Researcher: What is the target?

Modeller: An ABM domain-containing protein from a Gammaproteobacteria bacterium, possibly just one domain of it. The site is a partly helical, methionine-rich stretch and its neighbouring loops.

Researcher: The target sequence is: MSEKVIEMATIKLLPGKTEQDLLQASEKFQQDFVNGLKGFISRELVHVKDNEYADIVHWQSMEDAKAVLTQEMSSDACMGFFSLMEMDKENPEAGVTHFKSLALYEAGHS

The starting binder, a nanobody numbered sequentially along its chain, is: DVQLQASGGGSVQAGGSLRLSCVASQNVNDSHPMGWYRQVPGSQRERVALIFLSLIQYAGSVEGRFTISRDNAKNSIYLQMNNLKPEDSAVYYCRAFDGGIYWGQGTQVTVSS

The two are predicted to dock like this:
Amino acid sequence: MSEKVIEMATIKLLPGKTEQDLLQASEKFQQDFVNGLKGFISRELVHVKDNEYADIVHWQSMEDAKAVLTQEMSSDACMGFFSLMEMDKENPEAGVTHFKSLALYEAGHS
Amino acid sequence: DVQLQASGGGSVQAGGSLRLSCVASQNVNDSHPMGWYRQVPGSQRERVALIFLSLIQYAGSVEGRFTISRDNAKNSIYLQMNNLKPEDSAVYYCRAFDGGIYWGQGTQVTVSS
Repeated sequence: MSEKVIEMATIKLLPGKTEQDLLQASEKFQQDFVNGLKGFISRELVHVKDNEYADIVHWQSMEDAKAVLTQEMSSDACMGFFSLMEMDKENPEAGVTHFKSLALYEAGHS
Repeated sequence: DVQLQASGGGSVQAGGSLRLSCVASQNVNDSHPMGWYRQVPGSQRERVALIFLSLIQYAGSVEGRFTISRDNAKNSIYLQMNNLKPEDSAVYYCRAFDGGIYWGQGTQVTVSS
């Protein structure tokens, strides 16, 4: 039985890039790439401080989260999104952490 | 906007080599995915090579014969095309990502048998 996974990807915008640039590319990234991914549950783009952001993604399984790596380079939307941020040349996954989800508590319906 | 200028096309006999160059109008770095595409009349553009960070990908039809490289100090990418075949004849375009997609003008490559 697969455990659900939370992915946290840190984002530091390149010089001259704005939050508006990020939001525009993020919307295209969601529509053209993320919505088609197997096991995708939800995604929230958050502001941390200054030019730093984080992309928080919920997946059905670790297998689903890891399968994304082979698909990213075939997506114009992915490449457009990634082109806005600093990335480590030798380890592009350095800013990405995966967590096994143990429990999720949601507010009750009224 | 990024302006891209591709050059280096020409005519060559099969088995020959050519080197394409693409210069960007503004600073580019390893975070800007860039690549080469080609198009024959009546077909869609196909990706020939992509460079992004340390990752390089080639179309299967050119792997082992073509080499993409990047020189960020010159805001340029290159395509070294060796052992050219008539099937490689096409208009070659460079492309870069900087939030959006930017295309260069094409450069014609013609390979005669």

Modeller: All structures and binding changes here are computed, with no lab measurement behind them. Each round makes swaps in the incumbent, the best design so far. Swapped residues are the binder's, and the partners they touch are the target's.

Researcher: S54 in CDR2 rests on K89 and hydrogen-bonds to its backbone. Does S54W do anything to binding at all?

Modeller: Yes, it is predicted to weaken it. Tryptophan touches K89 and P92 but loses the hydrogen bonds, and binder L53 leaves P92. The ring may be too bulky here.

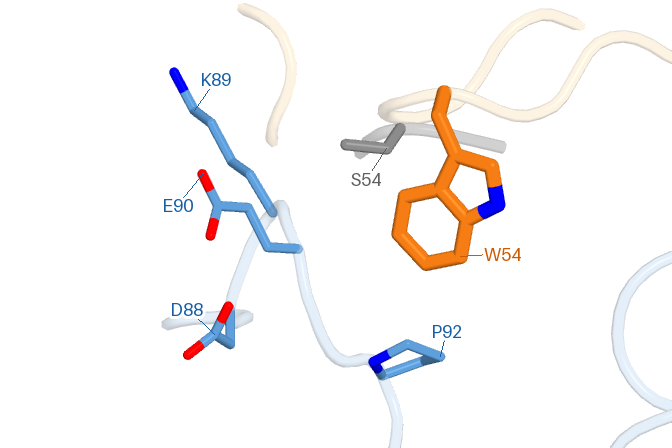
S54W near target D88, K89, E90 and P92, with the old side chain gray, the new one orange and target residues blue. Dashes in these pictures mark polar contacts in a single prediction; a bond that most other predictions lack is treated as absent in the text.

Researcher: S31 in CDR1 bonds to M85's backbone, and G99's backbone in CDR3 bonds to S83. Briefly: S31P with G99P, and binding?

Modeller: No predicted effect. Those bonds give way to P31 against L14 and P99 against D21 and L84, while binder Y37 and R47 reach D76. Gains and losses may cancel.

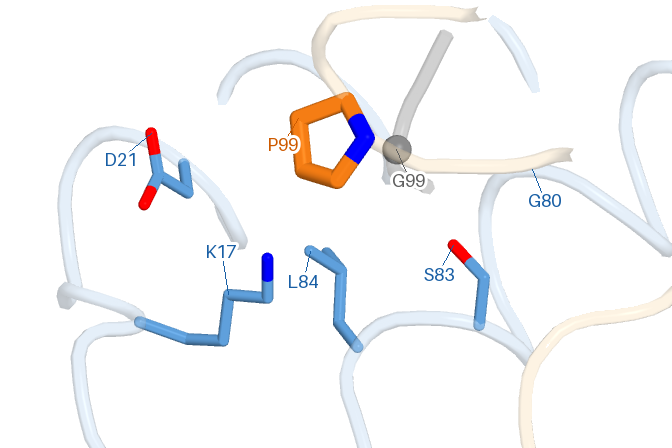
G99P near target K17, D21, S83 and L84.

Researcher: How would binding shift with G99N alone, at that same S83 contact?

Modeller: It would probably not shift, by the prediction. Asparagine meets D21 instead, so the S83 bond seems replaceable.

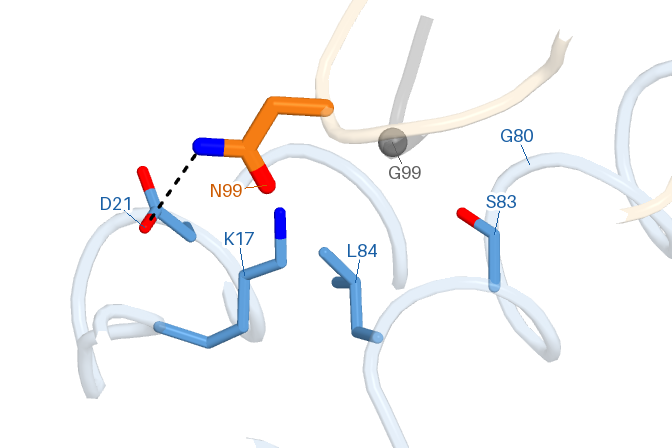
G99N near target K17, D21, S83 and L84.

Researcher: I101 in CDR3 lies against D76. Does I101R do anything?

Modeller: Yes, it strengthens predicted binding and enters the incumbent. Arginine only grazes target D32. Binder Y37 and R47 engage D76, but they did so in the neutral rounds too. Positive charge may suit this acidic area, though the contacts don't settle it.

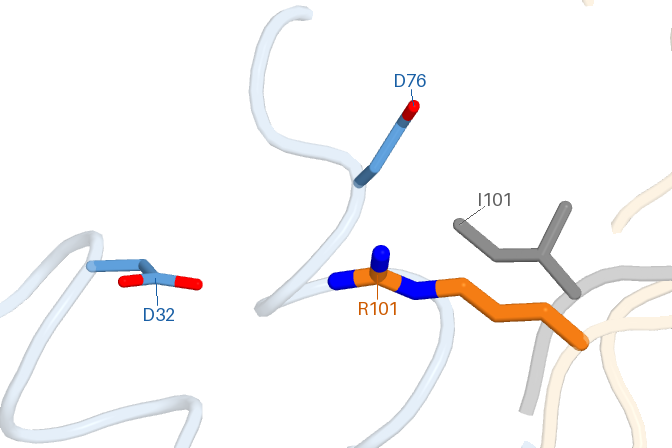
I101R near target D32 and D76.

Researcher: S54 still bonds to K89, and Q57 in CDR2 touches M73. S54T with Q57N, and binding?

Modeller: No expected effect. Threonine stays against K89 without the hydrogen bond, and the shorter asparagine hardly reaches M73. Neither lost contact looks essential.

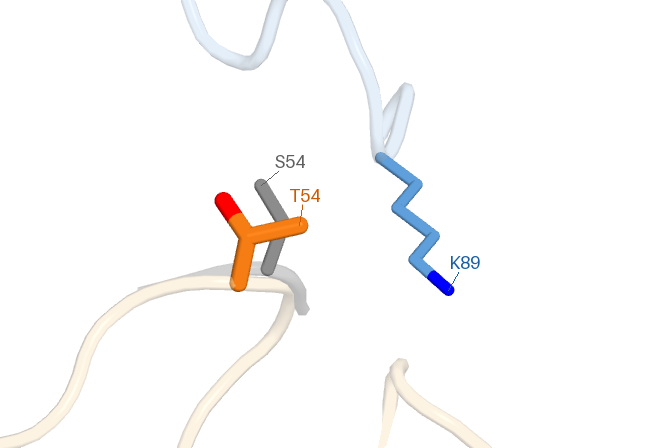
S54T beside target K89.

Researcher: L55 in CDR2 also touches M73. How would binding shift if the binder took on L55R?

Modeller: It is predicted to strengthen, so R55 stays. Arginine keeps the M73 contact and adds a salt bridge to E93. Its long stem probably stands in for leucine while its tip supplies charge.

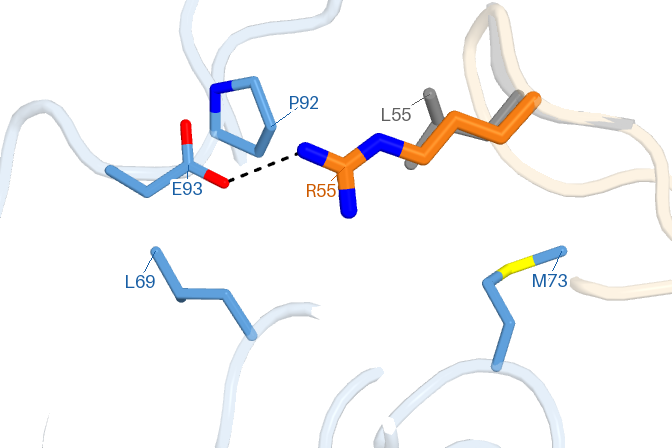
L55R near target L69, M73, P92 and E93.

Researcher: F97 in CDR3 covers D76, M79 and G80. Does F97G change anything?

Modeller: Yes, predicted binding weakens sharply, and the binder can no longer be placed reliably. The ring probably anchors it against the helix, where G80's lack of a side chain leaves room.

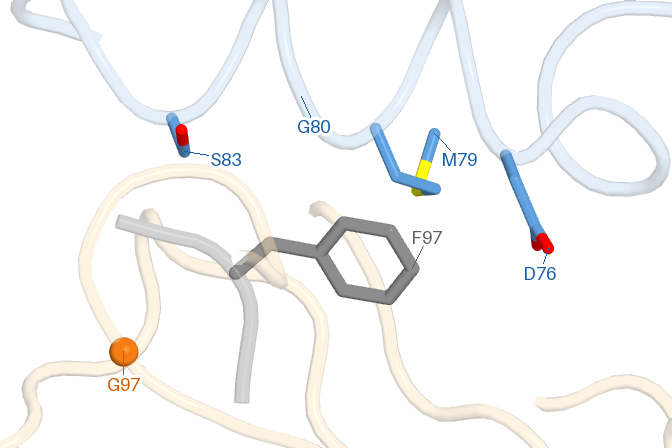
F97G, laid onto the earlier design's pose, near target D76, M79, G80 and S83.

Researcher: S31 now only brushes S83, and R95 in CDR3 forms a salt bridge with D76. Briefly: S31Q with R95T?

Modeller: They improve modelled binding, and both are carried forward. Q31 reaches L14 and bonds to M87's backbone. T95 has no stable partner, but binder R101 takes over the D76 bridge and is no longer near target K28's like charge. Either swap could be responsible.

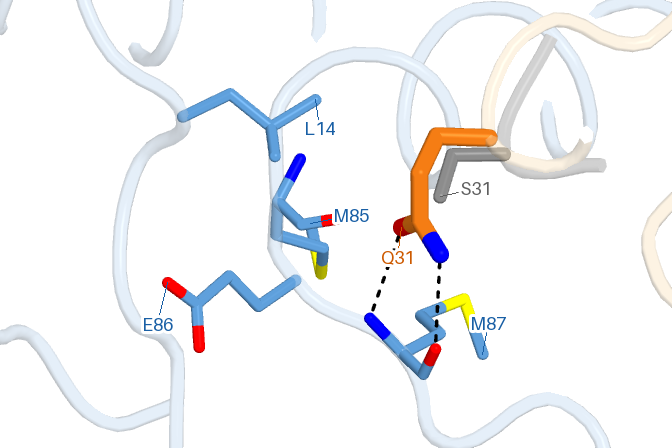
S31Q near target L14, M85, E86 and M87.

Researcher: In CDR2, I51 has no lasting target contact, while L53 nestles against M87, K89 and P92. How would binding shift with I51V and L53E?

Modeller: It is expected to weaken. Glutamate only skims M87 and K89, and binder Q31 and F52 lose M87. This patch probably prefers a greasy side chain despite the lysine, though V51 may contribute.

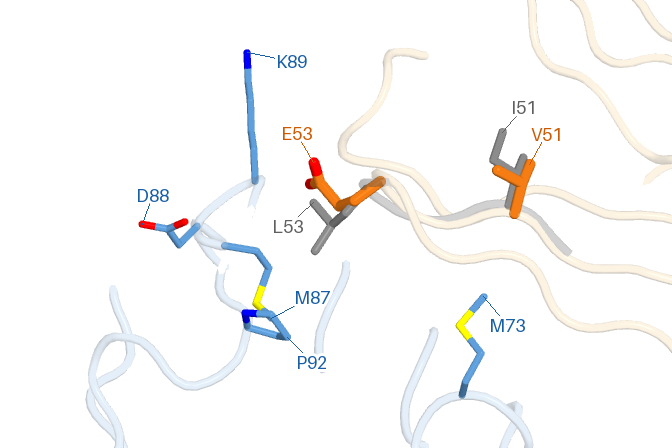
L53E and I51V near target M73, M87, K89 and P92.

Researcher: F52 in CDR2 sits among M73, M79, F82 and M87. Does F52E do anything?

Modeller: Yes, it greatly weakens predicted binding. Glutamate retains only M79, and binder L53 and S54 lose contacts too. Placing a charge among nonpolar side chains is probably costly.

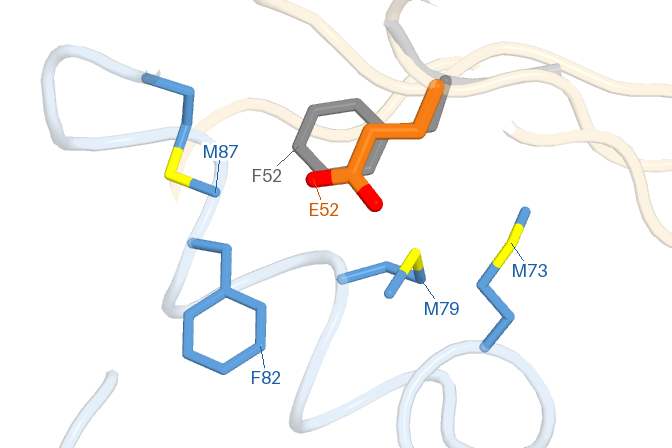
F52E near target M73, M79, F82 and M87.

Researcher: D30 in CDR1 forms a salt bridge with K89. D30S and binding?

Modeller: No predicted effect, although serine loses the contact. The bridge may be worth little because water competes for both charges.

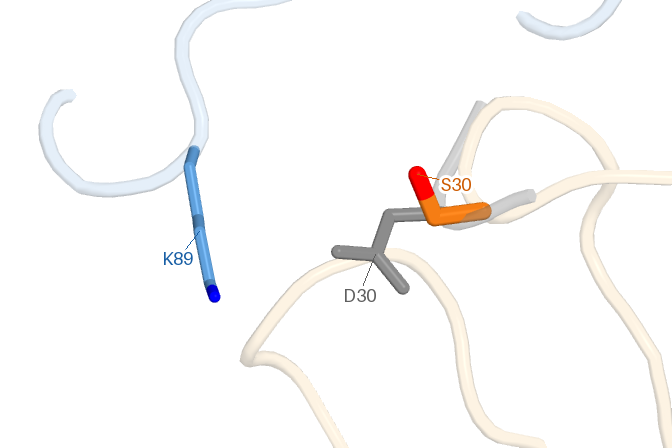
D30S near target K89.

Researcher: Back to F52 and its nonpolar cluster. How would binding shift with F52Y?

Modeller: It is expected to stay about the same. Tyrosine lets go of M73 and M87 but keeps M79 and F82, so an aromatic ring there may be enough.

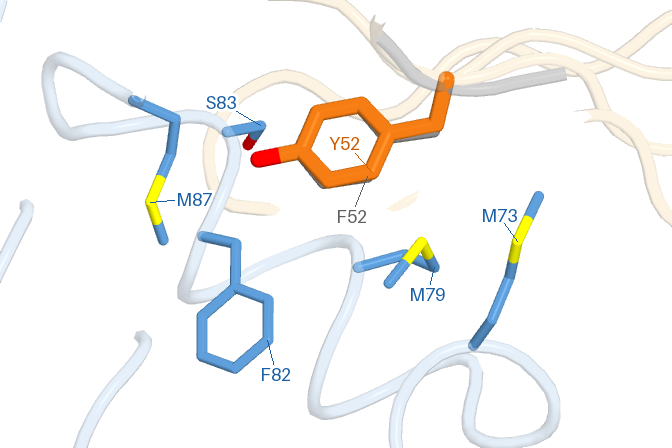
F52Y near target M73, M79, F82 and M87.

Researcher: I56 in CDR2 hardly reaches M73. Does I56L do anything at all?

Modeller: Not really, it's predicted to be neutral. Leucine is chemically similar and just as peripheral.

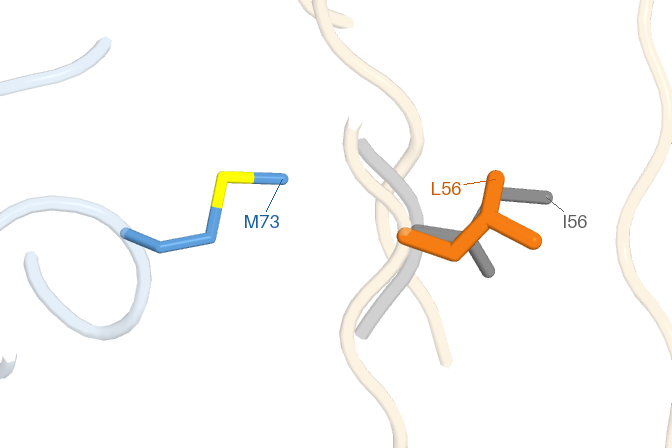
I56L near target M73.

Researcher: P33 in CDR1 rests on M79 and S83, and L53 on M87, K89 and P92. Briefly: P33F with L53E?

Modeller: They severely impair modelled binding, and the binder shifts position. F33 spreads onto E72, M73 and F82 as well, while E53 keeps only K89, and binder D30 and Q31 lose K89 and L14 respectively. The larger ring may push the binder out of place, but glutamate could share the blame.

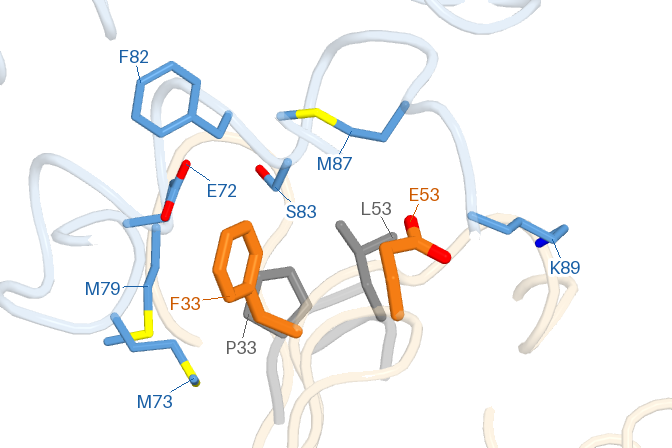
P33F and L53E near target M73, M79, F82, M87 and K89.

Researcher: How would binding shift with F52I, in that cluster of methionines and F82?

Modeller: It would likely weaken, by the prediction. Isoleucine holds only M73. Of the residues tried here, just the aromatic ones reach F82, which suggests that being greasy is not enough.

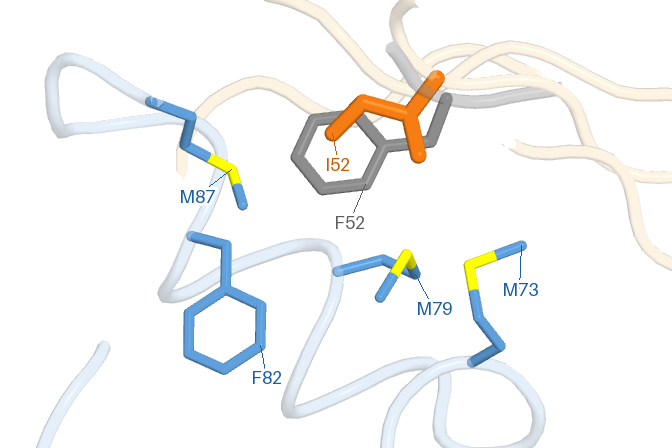
F52I near target M73, M79, F82 and M87.

Researcher: L53 meets M87, K89 and P92, and F97 meets D76, M79 and G80. Do L53W and F97I together do anything?

Modeller: Yes, predicted binding drops steeply. W53 loses P92, and I97 keeps only M79. A new bridge from binder R55 to E72 doesn't compensate. Losing the ring at 97 would fit the glycine result, but the two swaps aren't separated.

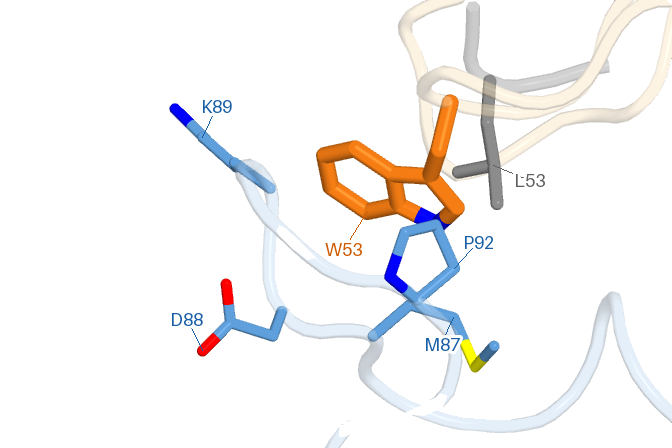
L53W near target M87, D88, K89 and P92.

Researcher: I51 has no steady partner on the target. I51P and binding?

Modeller: It is predicted to impair it heavily. Proline has no steady partner either, yet binder Y37 and R47 lose D76. It may distort the backbone leading into F52 and L53.

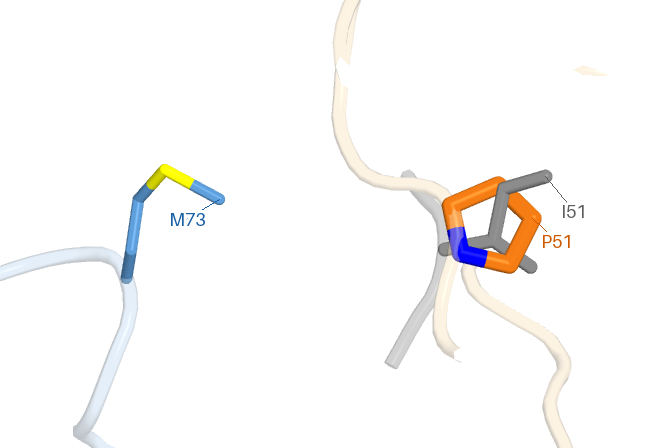
I51P near target M73.

Researcher: Which design comes out best overall?

Modeller: The one with S31Q, L55R, R95T and I101R. It is predicted to bind far better than the start, with a confidently modelled interface. Its sequence is: DVQLQASGGGSVQAGGSLRLSCVASQNVNDQHPMGWYRQVPGSQRERVALIFLSRIQYAGSVEGRFTISRDNAKNSIYLQMNNLKPEDSAVYYCTAFDGGRYWGQGTQVTVSS

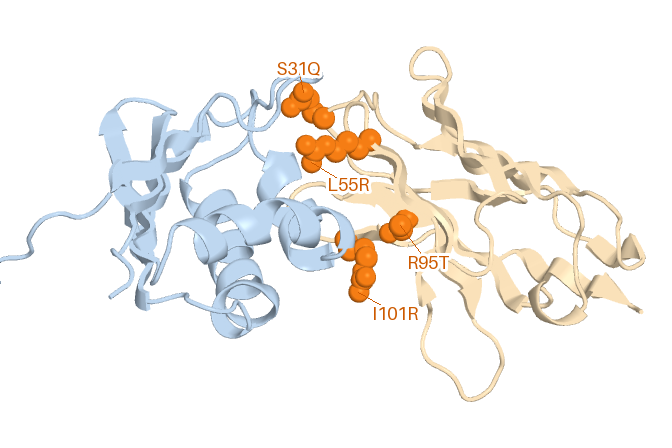
The whole final complex, with the target pale blue, the binder pale orange and side chains that differ from the start as orange spheres.

Researcher: So what does this target want from a binder?

Modeller: The predictions favor an aromatic core: phenylalanine or tyrosine at binder position 52 against target M79 and F82, and phenylalanine at 97 over D76, M79 and G80. Leucine at 53 and proline at 33 appear to suit the surroundings, though they were only changed alongside other swaps.

Around that core, the predictions favor arginine at 55 and 101. In the best design, R101 joins framework residues Y37 and R47 on target D76, while R55 touches M73 but no longer shows its E93 bridge. Q31 and T95 help as a pair. Binder positions 30, 56, 57 and 99 tolerate the changes tried.

They argue against a charged or aliphatic residue at 52, losing the ring at 97, tryptophan at 54 and proline at 51, and less certainly against glutamate at 53 or a large ring at 33.